A binder for this site has to solve two chemical problems at once. The surface mixes exposed hydrocarbon, which favors burial, with glutamates and glutamines, which give up water reluctantly unless offered polar partners. The target is the phosphatase-like domain of a bacterial beta-lactamase hydrolase-like protein, and the binder is a 124-residue nanobody. Every structure and binding effect here is computed, not measured.

Target sequence: MNIRKLDDNFSATAQIMPDQVKAVAAAGYRSIVCARPDNEEFGQPSFAEVARAAEAEGLQIVHIPVSGGLGEEQIIRFHQAWEEVPKPVLGYCRSGARAGSLYATLNK

Starting nanobody: DVQLVESGGGLVQPGGSLRLSCAASGFTSSIRFESWFRQAPGKEREFIGAISTSGGRTYYAVSEKGRFTISRDNSKNTLYLQMNSLRPEDTAVYYCAALESVGIGGVLKFKFYWGQGTLVTVSS

Computed backbone of the complex, before any changes:
């Protein structure tokens, strides 16, 4: 798992497999944000599959799927989630780029 | 129970100003953002902007050109929309909304609460 740490509260990574969620919890993350829509790629685990693994580890998880550019609804949902979820947060999508873009809206 | 009541709508001439209010009650700690939307006749509901309930962060629709300002008075639990330089195309029913996070087994989901709306008519 190749995690890019943006600051003390947020890191971004590529697609997480359900069997990697234990390692996410062991690394000290308390919450996960999935910015990837379901069914983007063959072999992609669904959000529900990752969420079941996250719940088993006691992690909070939220789905804010981004297709194309960031919409205002995705930004508002992310800001609401940010105020609510325990930190540090691990964001993921296919590459981590969309998750990083959501986080960047907090600093504007 | 969550209640949102808009007020301050009415008839205003083009170029005029109007301040809308949204009195809120029954908020839980899971409600952290309030927003303004509008719906013109025959059109889809349009986002105007949002503010955190702490008042520290505001966000405006990209189409907003600086004529509208969202603010909040935490002592009154009241959201405001200041509208300046009003035009006939601003005629709409204006709604305030609150966004609640709902946790189900560790999965965070979202619910909007809506007021009944206040009509703004911009006309000579």
């Amino acid at each position: 798992m190749n995690i890019r740490k943006l600051d003390d509260n947020f890191s971004a990574t590529a697609q997480i497999m359900p069997d990697q969620v234990k390692a996410v919890a062991a690394a000290g993350y308390r919450s996960i944000v999935c910015a990837r829509p379901d069914n983007e790629e063959f072999g992609q685990p669904s959000f529900a599959e990752v969420a079941r693994a996250a719940e088993a580890e006691g992690l909070q998880i939220v789905h804010i799927p981004v297709s194309g550019g960031l919409g205002e609804e995705q930004i508002i949902r992310f800001h609401q989630a940010w105020e609510e979820v325990p930190k540090p947060v691990l964001g993921y999508c296919r590459s981590g780029a969309r998750a990083g873009s959501l986080y960047a809206t907090l600093n504007k | 129970d969550v209640q949102l009541v808009e007020s301050g709508g009415g008839l205003v001439q083009p170029g005029g100003s109007l301040r809308l209010s949204c009195a809120a009650s029954g908020f839980t700690s899971s409600i952290r953002f309030e927003s303004w939307f509008r719906q013109a006749p025959g059109k889809e509901r349009e986002f105007i902007g949002a503010i955190s309930t702490s008042g520290g962060r505001t966000y405006y629709a990209v189409s907003e050109k600086g004529r509208f300002t969202i603010s909040r008075d935490n002592s009154k639990n009241t959201l405001y929309l200041q509208m300046n330089s009003l035009r006939p195309e601003d005629t709409a029913v204006y709604y305030c909304a609150a966004l609640e996070s709902v946790g189900i087994g560790g999965v965070l989901k979202f619910k909007f609460y809506w007021g009944q709306g206040t009509l703004v008519t911009v006309s000579s």

Numbering runs sequentially along each chain, not by an antibody scheme. In the starting design, our first running best, CDR3 pairs with the target strand at I61, while all three CDRs meet the target helix running from E72 to E84.

## Alanine at 108

What does L108A do in CDR3? The variant is predicted to bind far worse. The binder's leucine makes a backbone hydrogen bond with target I61 and nestles against V62, A81 and E84. With alanine there is no reliable pose. Since alanine could still make the backbone bond, lost side-chain packing is the likely cause.

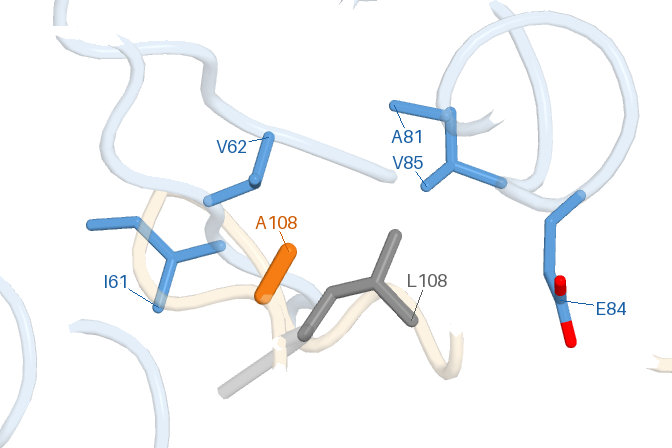
L108A laid onto the earlier pose, with the old side chain gray, the new one orange and target I61, V62, A81, E84 and V85 blue. Dashes in these pictures mark polar contacts in a single prediction; only those that persist from model to model count as bonds in the text.

## Glutamine at 100

Does removing a charge with E100Q matter? Predicted binding is essentially unchanged, and the edit is not kept. Both side chains only graze target Q80, so the charge probably has little to act on.

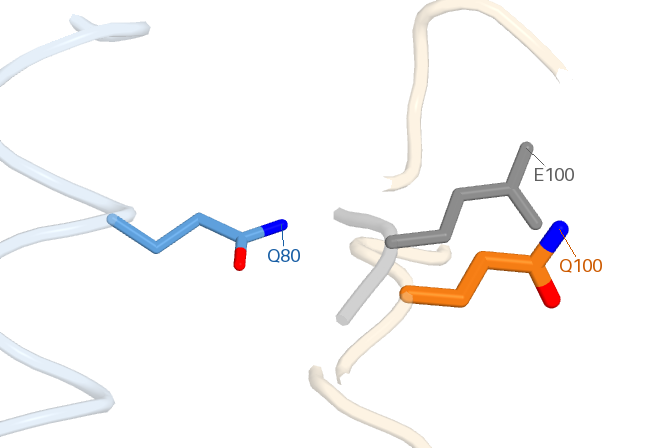
E100Q beside target Q80.

## Asparagine at 32, serine at 57

What follows from R32N/R57S? This pair is predicted to bind worse. Binder R32 lies along target Q80, E83 and E84, with a backbone hydrogen bond to Q80 and a salt bridge to E84, while binder R57 pairs with target E83. Neutral replacements cannot form those bridges, but the new pose is uncertain and the two effects cannot be separated.

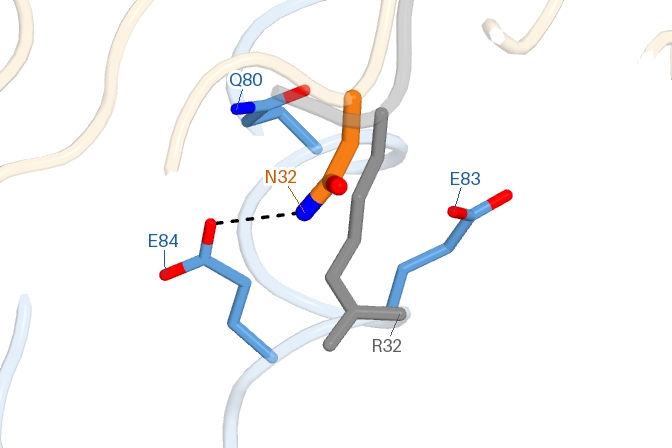
R32N with target Q80, E83 and E84.

## Serine at 32

How does R32S fare alone? It too is predicted to bind worse. The complex cannot be placed with confidence, but serine plausibly lacks the reach and charge that let arginine engage target E84.

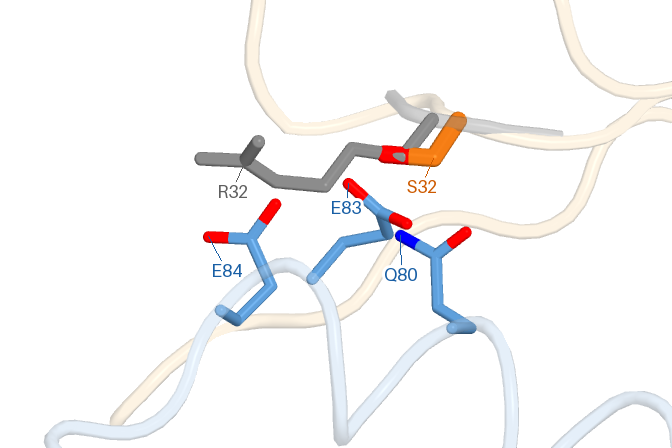
R32S with target Q80, E83 and E84.

## Asparagine at 32, serine at 99

What about R32N/L99S? The prediction is worse binding. Besides the arginine, this variant removes a CDR3 leucine that rests on target I76 and Q80. Either loss could matter, and there is no dependable pose to tell them apart.

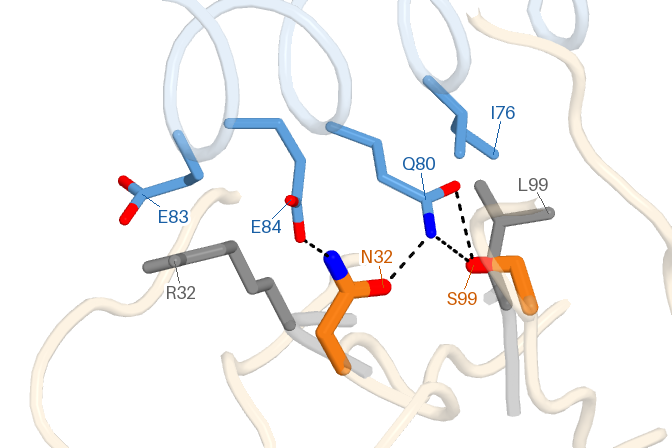
R32N/L99S with target I76, Q80, E83 and E84.

## Proline at 108

How does CDR3 respond to L108P? The variant is predicted to bind far worse, and its pose is unresolved. Proline has no backbone NH to donate and restricts the chain's shape, so it may disturb the pairing with target I61 as well as giving up leucine's packing.

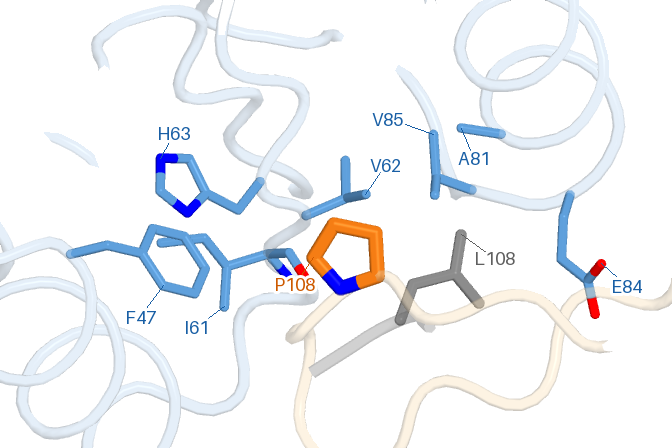
L108P laid onto the earlier pose, near target I61, V62, A81 and E84.

## Threonine at 32

What does the branched side chain of R32T do? Binding is predicted to be worse, again without a trustworthy pose. Like serine and asparagine, threonine is short and neutral, which fits the idea that the salt bridge to target E84 helps the starting design.

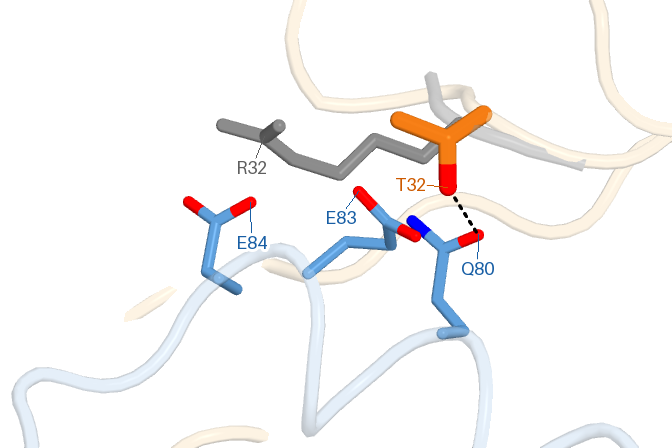
R32T with target Q80, E83 and E84.

## Valine at 33

What happens next door with F33V? This variant is predicted to bind better and becomes the running best. Valine keeps phenylalanine's contacts with target H79 and Q80, including the backbone hydrogen bond to Q80, but no longer touches E83. That glutamate gains a hydrogen bond from binder S54, so removing the ring may free it for a polar partner.

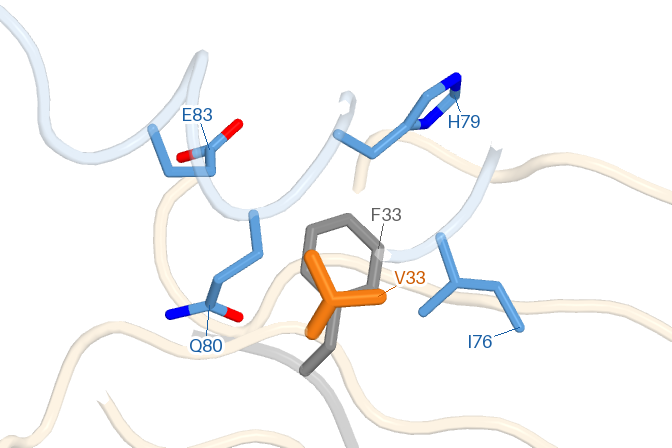
F33V with target I76, H79, Q80 and E83.

## Leucine at 57, tyrosine at 106

With V33 in place, what does R57L/G106Y bring? It is predicted to bind far worse. In the running best, binder R57 leans on target L106 and hydrogen-bonds to its backbone, whereas leucine meets target H79. Tyrosine keeps the binder glycine's pairing with target I61 but trades a backbone hydrogen bond to E55 for packing against E55, G58, L59 and Q60. Binder I31 also gains a backbone bond to target Q80. The lost polar contacts may outweigh these additions, though neither edit can be blamed alone.

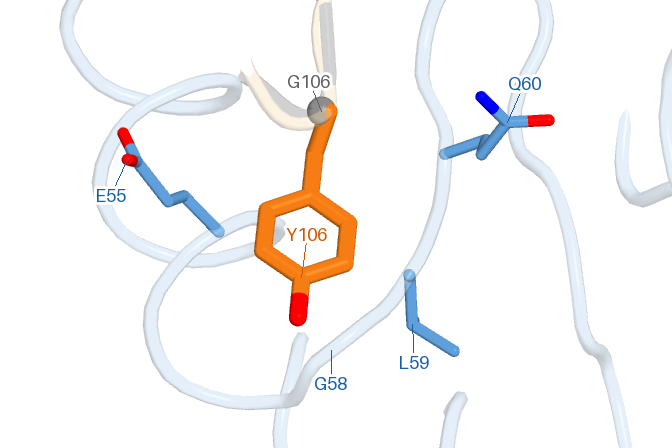
G106Y with target E55, G58, L59 and Q60.

## Proline at 108, alongside V33

Does L108P behave differently in this background? No, it is again predicted to bind far worse. The leucine it replaces still pairs with target I61 and covers V62 and A81, and proline again yields no credible pose, presumably for the same reasons.

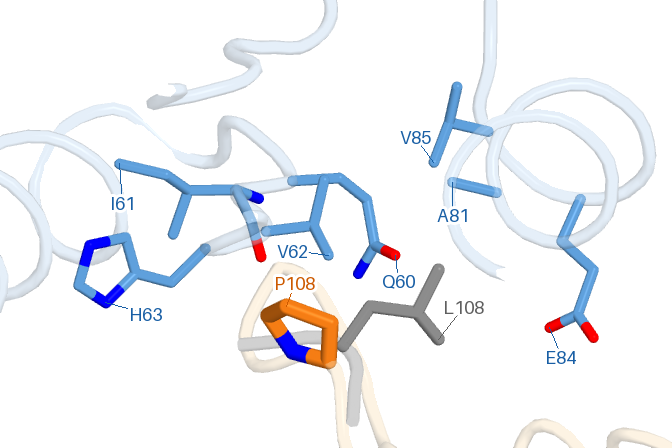
L108P laid onto the earlier pose, near target Q60, I61, V62 and A81.

## Arginine at 99

What does a positive charge from L99R do? The variant is predicted to bind far worse. Binder L99 now sits against target I76, R77 and Q80. The arginine complex is too uncertain to read, but a charge here would probably be partly buried beside target R77, which is also positive.

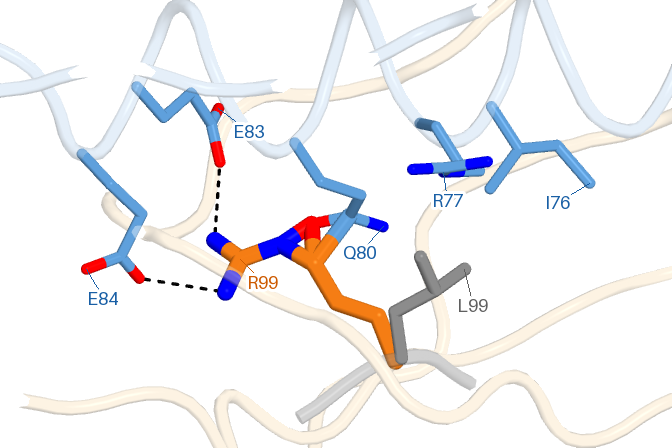
L99R with target I76, R77, Q80, E83 and E84.

## Methionine at 35

How does the longer side chain of S35M fare? Predicted binding is far worse. Serine only brushes target I76, and methionine packs against it. However, binder F37 loses its own contact with I76, and the hydrogen bonds from binder S54 to target E83 and binder G106 to target E55 disappear. The extra bulk seems to shift the wider interface.

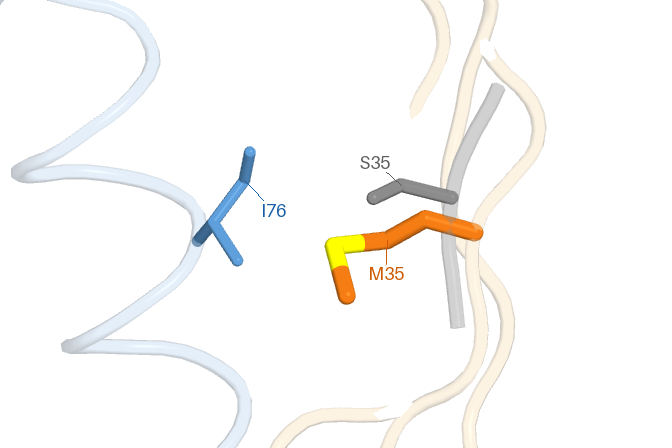
S35M beside target I76.

## Threonine at 32, methionine at 112

What comes of R32T/F112M? The pair is predicted to bind far worse. In the running best's model, binder R32 only skims target Q80, while threonine hydrogen-bonds to it and touches E83. Binder F112 rests on target I76, but methionine finds no lasting contact. That makes the lost ring a suspect, although R32T was unfavorable by itself earlier and F112M is never isolated.

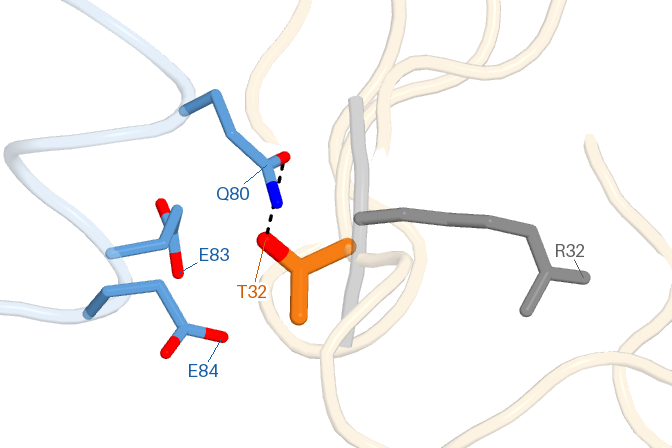
R32T with target Q80, E83 and E84.

## Threonine at 59

What is the effect of Y59T in CDR2? The variant is predicted to bind about as well, and the running best stands. Tyrosine lies against target I75, H79 and K108, whereas threonine hardly reaches the first two. Binder G106 also loses its bond to target E55. The contacts do not explain why these losses cost so little.

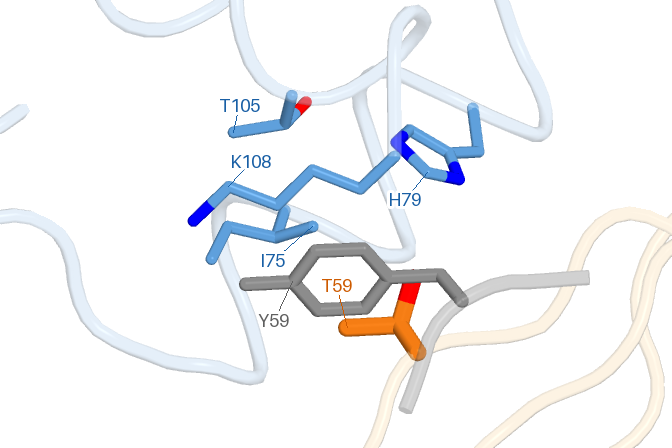
Y59T with target I75, H79, T105 and K108.

## Arginine at 101

What does a positive charge from S101R do? This variant is predicted to bind better and becomes the running best. Serine's hydrogen bond to target E84 turns into a salt bridge, a plausible source of the gain. Binder F37, F110 and W114 also pick up contacts with target E72, E84 and E73, respectively. In exchange, binder V33 loses its packing on target H79 and its backbone bond to Q80, and binder S54 lets go of target E83.

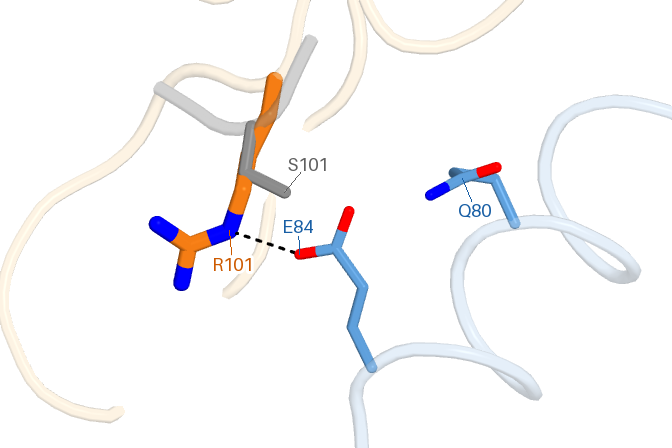
S101R with target Q80 and E84.

## Leucine at 103

How does G103L affect the design carrying V33 and R101? It is predicted to bind far worse, with no well-defined pose. The glycine has no persistent target contact, so direct interactions offer no explanation. CDR3 may need its flexibility or small size to turn.

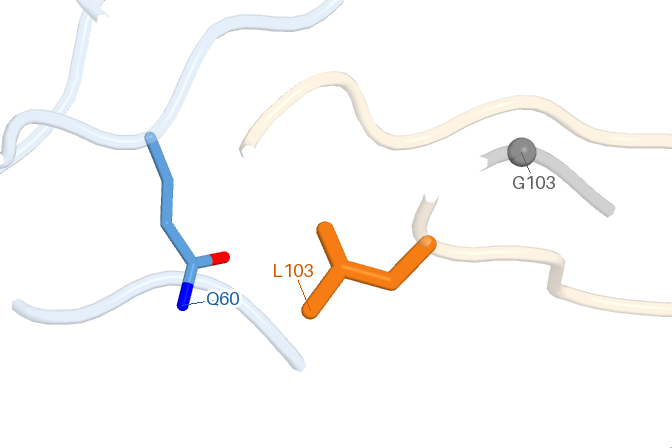
G103L near target Q60.

## Arginine at 54, serine at 101

What happens with S54R/R101S? The pair is predicted to bind better and is carried forward. The restored S101 replaces the salt bridge with hydrogen bonds to target Q80 and E84. Binder S30 and R32 gain backbone bonds to target Q80, and R32 also bonds to the backbone of target E83. Meanwhile, binder F37 leaves target E72, and binder F110 loses its packing on target E84 and its backbone bond to R77.

Only S54R separates this variant from the earlier F33V design, which points to the arginine as helpful. Yet position 54 has no steady target contact on either side of this step. Longer-range attraction to the acidic helix is one possible explanation.

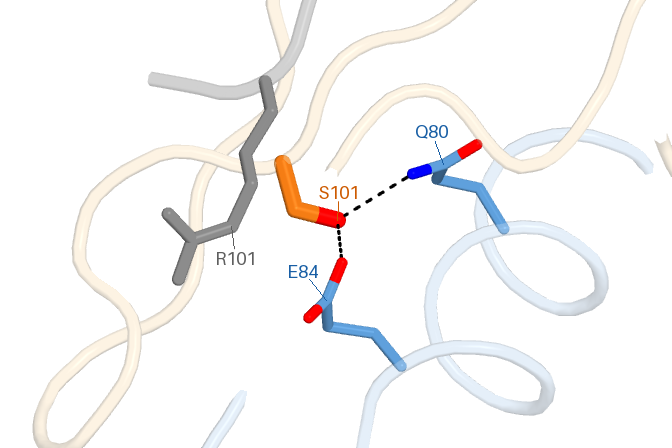
R101S with target Q80 and E84.

## What this target wants

The best design overall carries F33V/S54R and is predicted to bind far better than the start, with a confidently modelled interface.

Final nanobody: DVQLVESGGGLVQPGGSLRLSCAASGFTSSIRVESWFRQAPGKEREFIGAISTRGGRTYYAVSEKGRFTISRDNSKNTLYLQMNSLRPEDTAVYYCAALESVGIGGVLKFKFYWGQGTLVTVSS

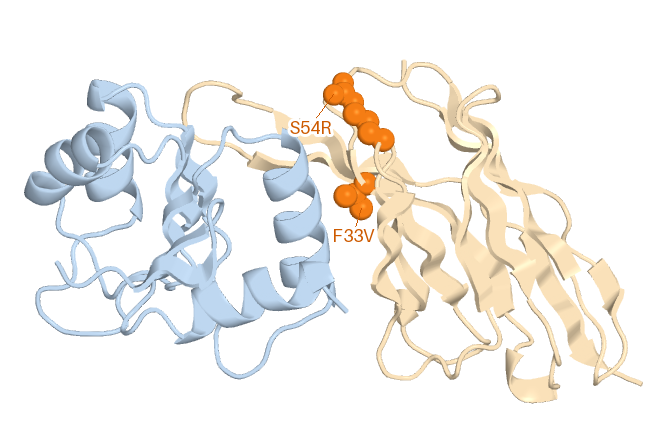
The whole final complex, with the target pale blue, the binder pale orange and the side chains changed by F33V/S54R as orange spheres.

The predictions favor a CDR3 that pairs backbone to backbone with target I61 through binder G106 and L108, with a full leucine side chain at 108 and glycine at 103. Hydrophobic side chains cover the surface alongside: binder V107 against target F47 and I61, F110 against target V62, I64 and A81, and binder L99, F112 and F47 around target I76.

Along the polar part of the helix, they favor hydrogen bonds to target Q80 from the CDR1 backbone and S101, and binder arginines at 32 and 57 opposite target E84 and E83. A compact valine suits binder position 33, and arginine suits 54. Position 101 works with serine or arginine, both able to engage target E84, while 59 and 100 tolerate the edits tried.

The predictions argue against alanine or proline at binder position 108, short neutral residues at 32, arginine at 99, and added bulk at 35 or 103. Extra local packing does not ensure better predicted binding, particularly when hydrogen bonds are lost along the way.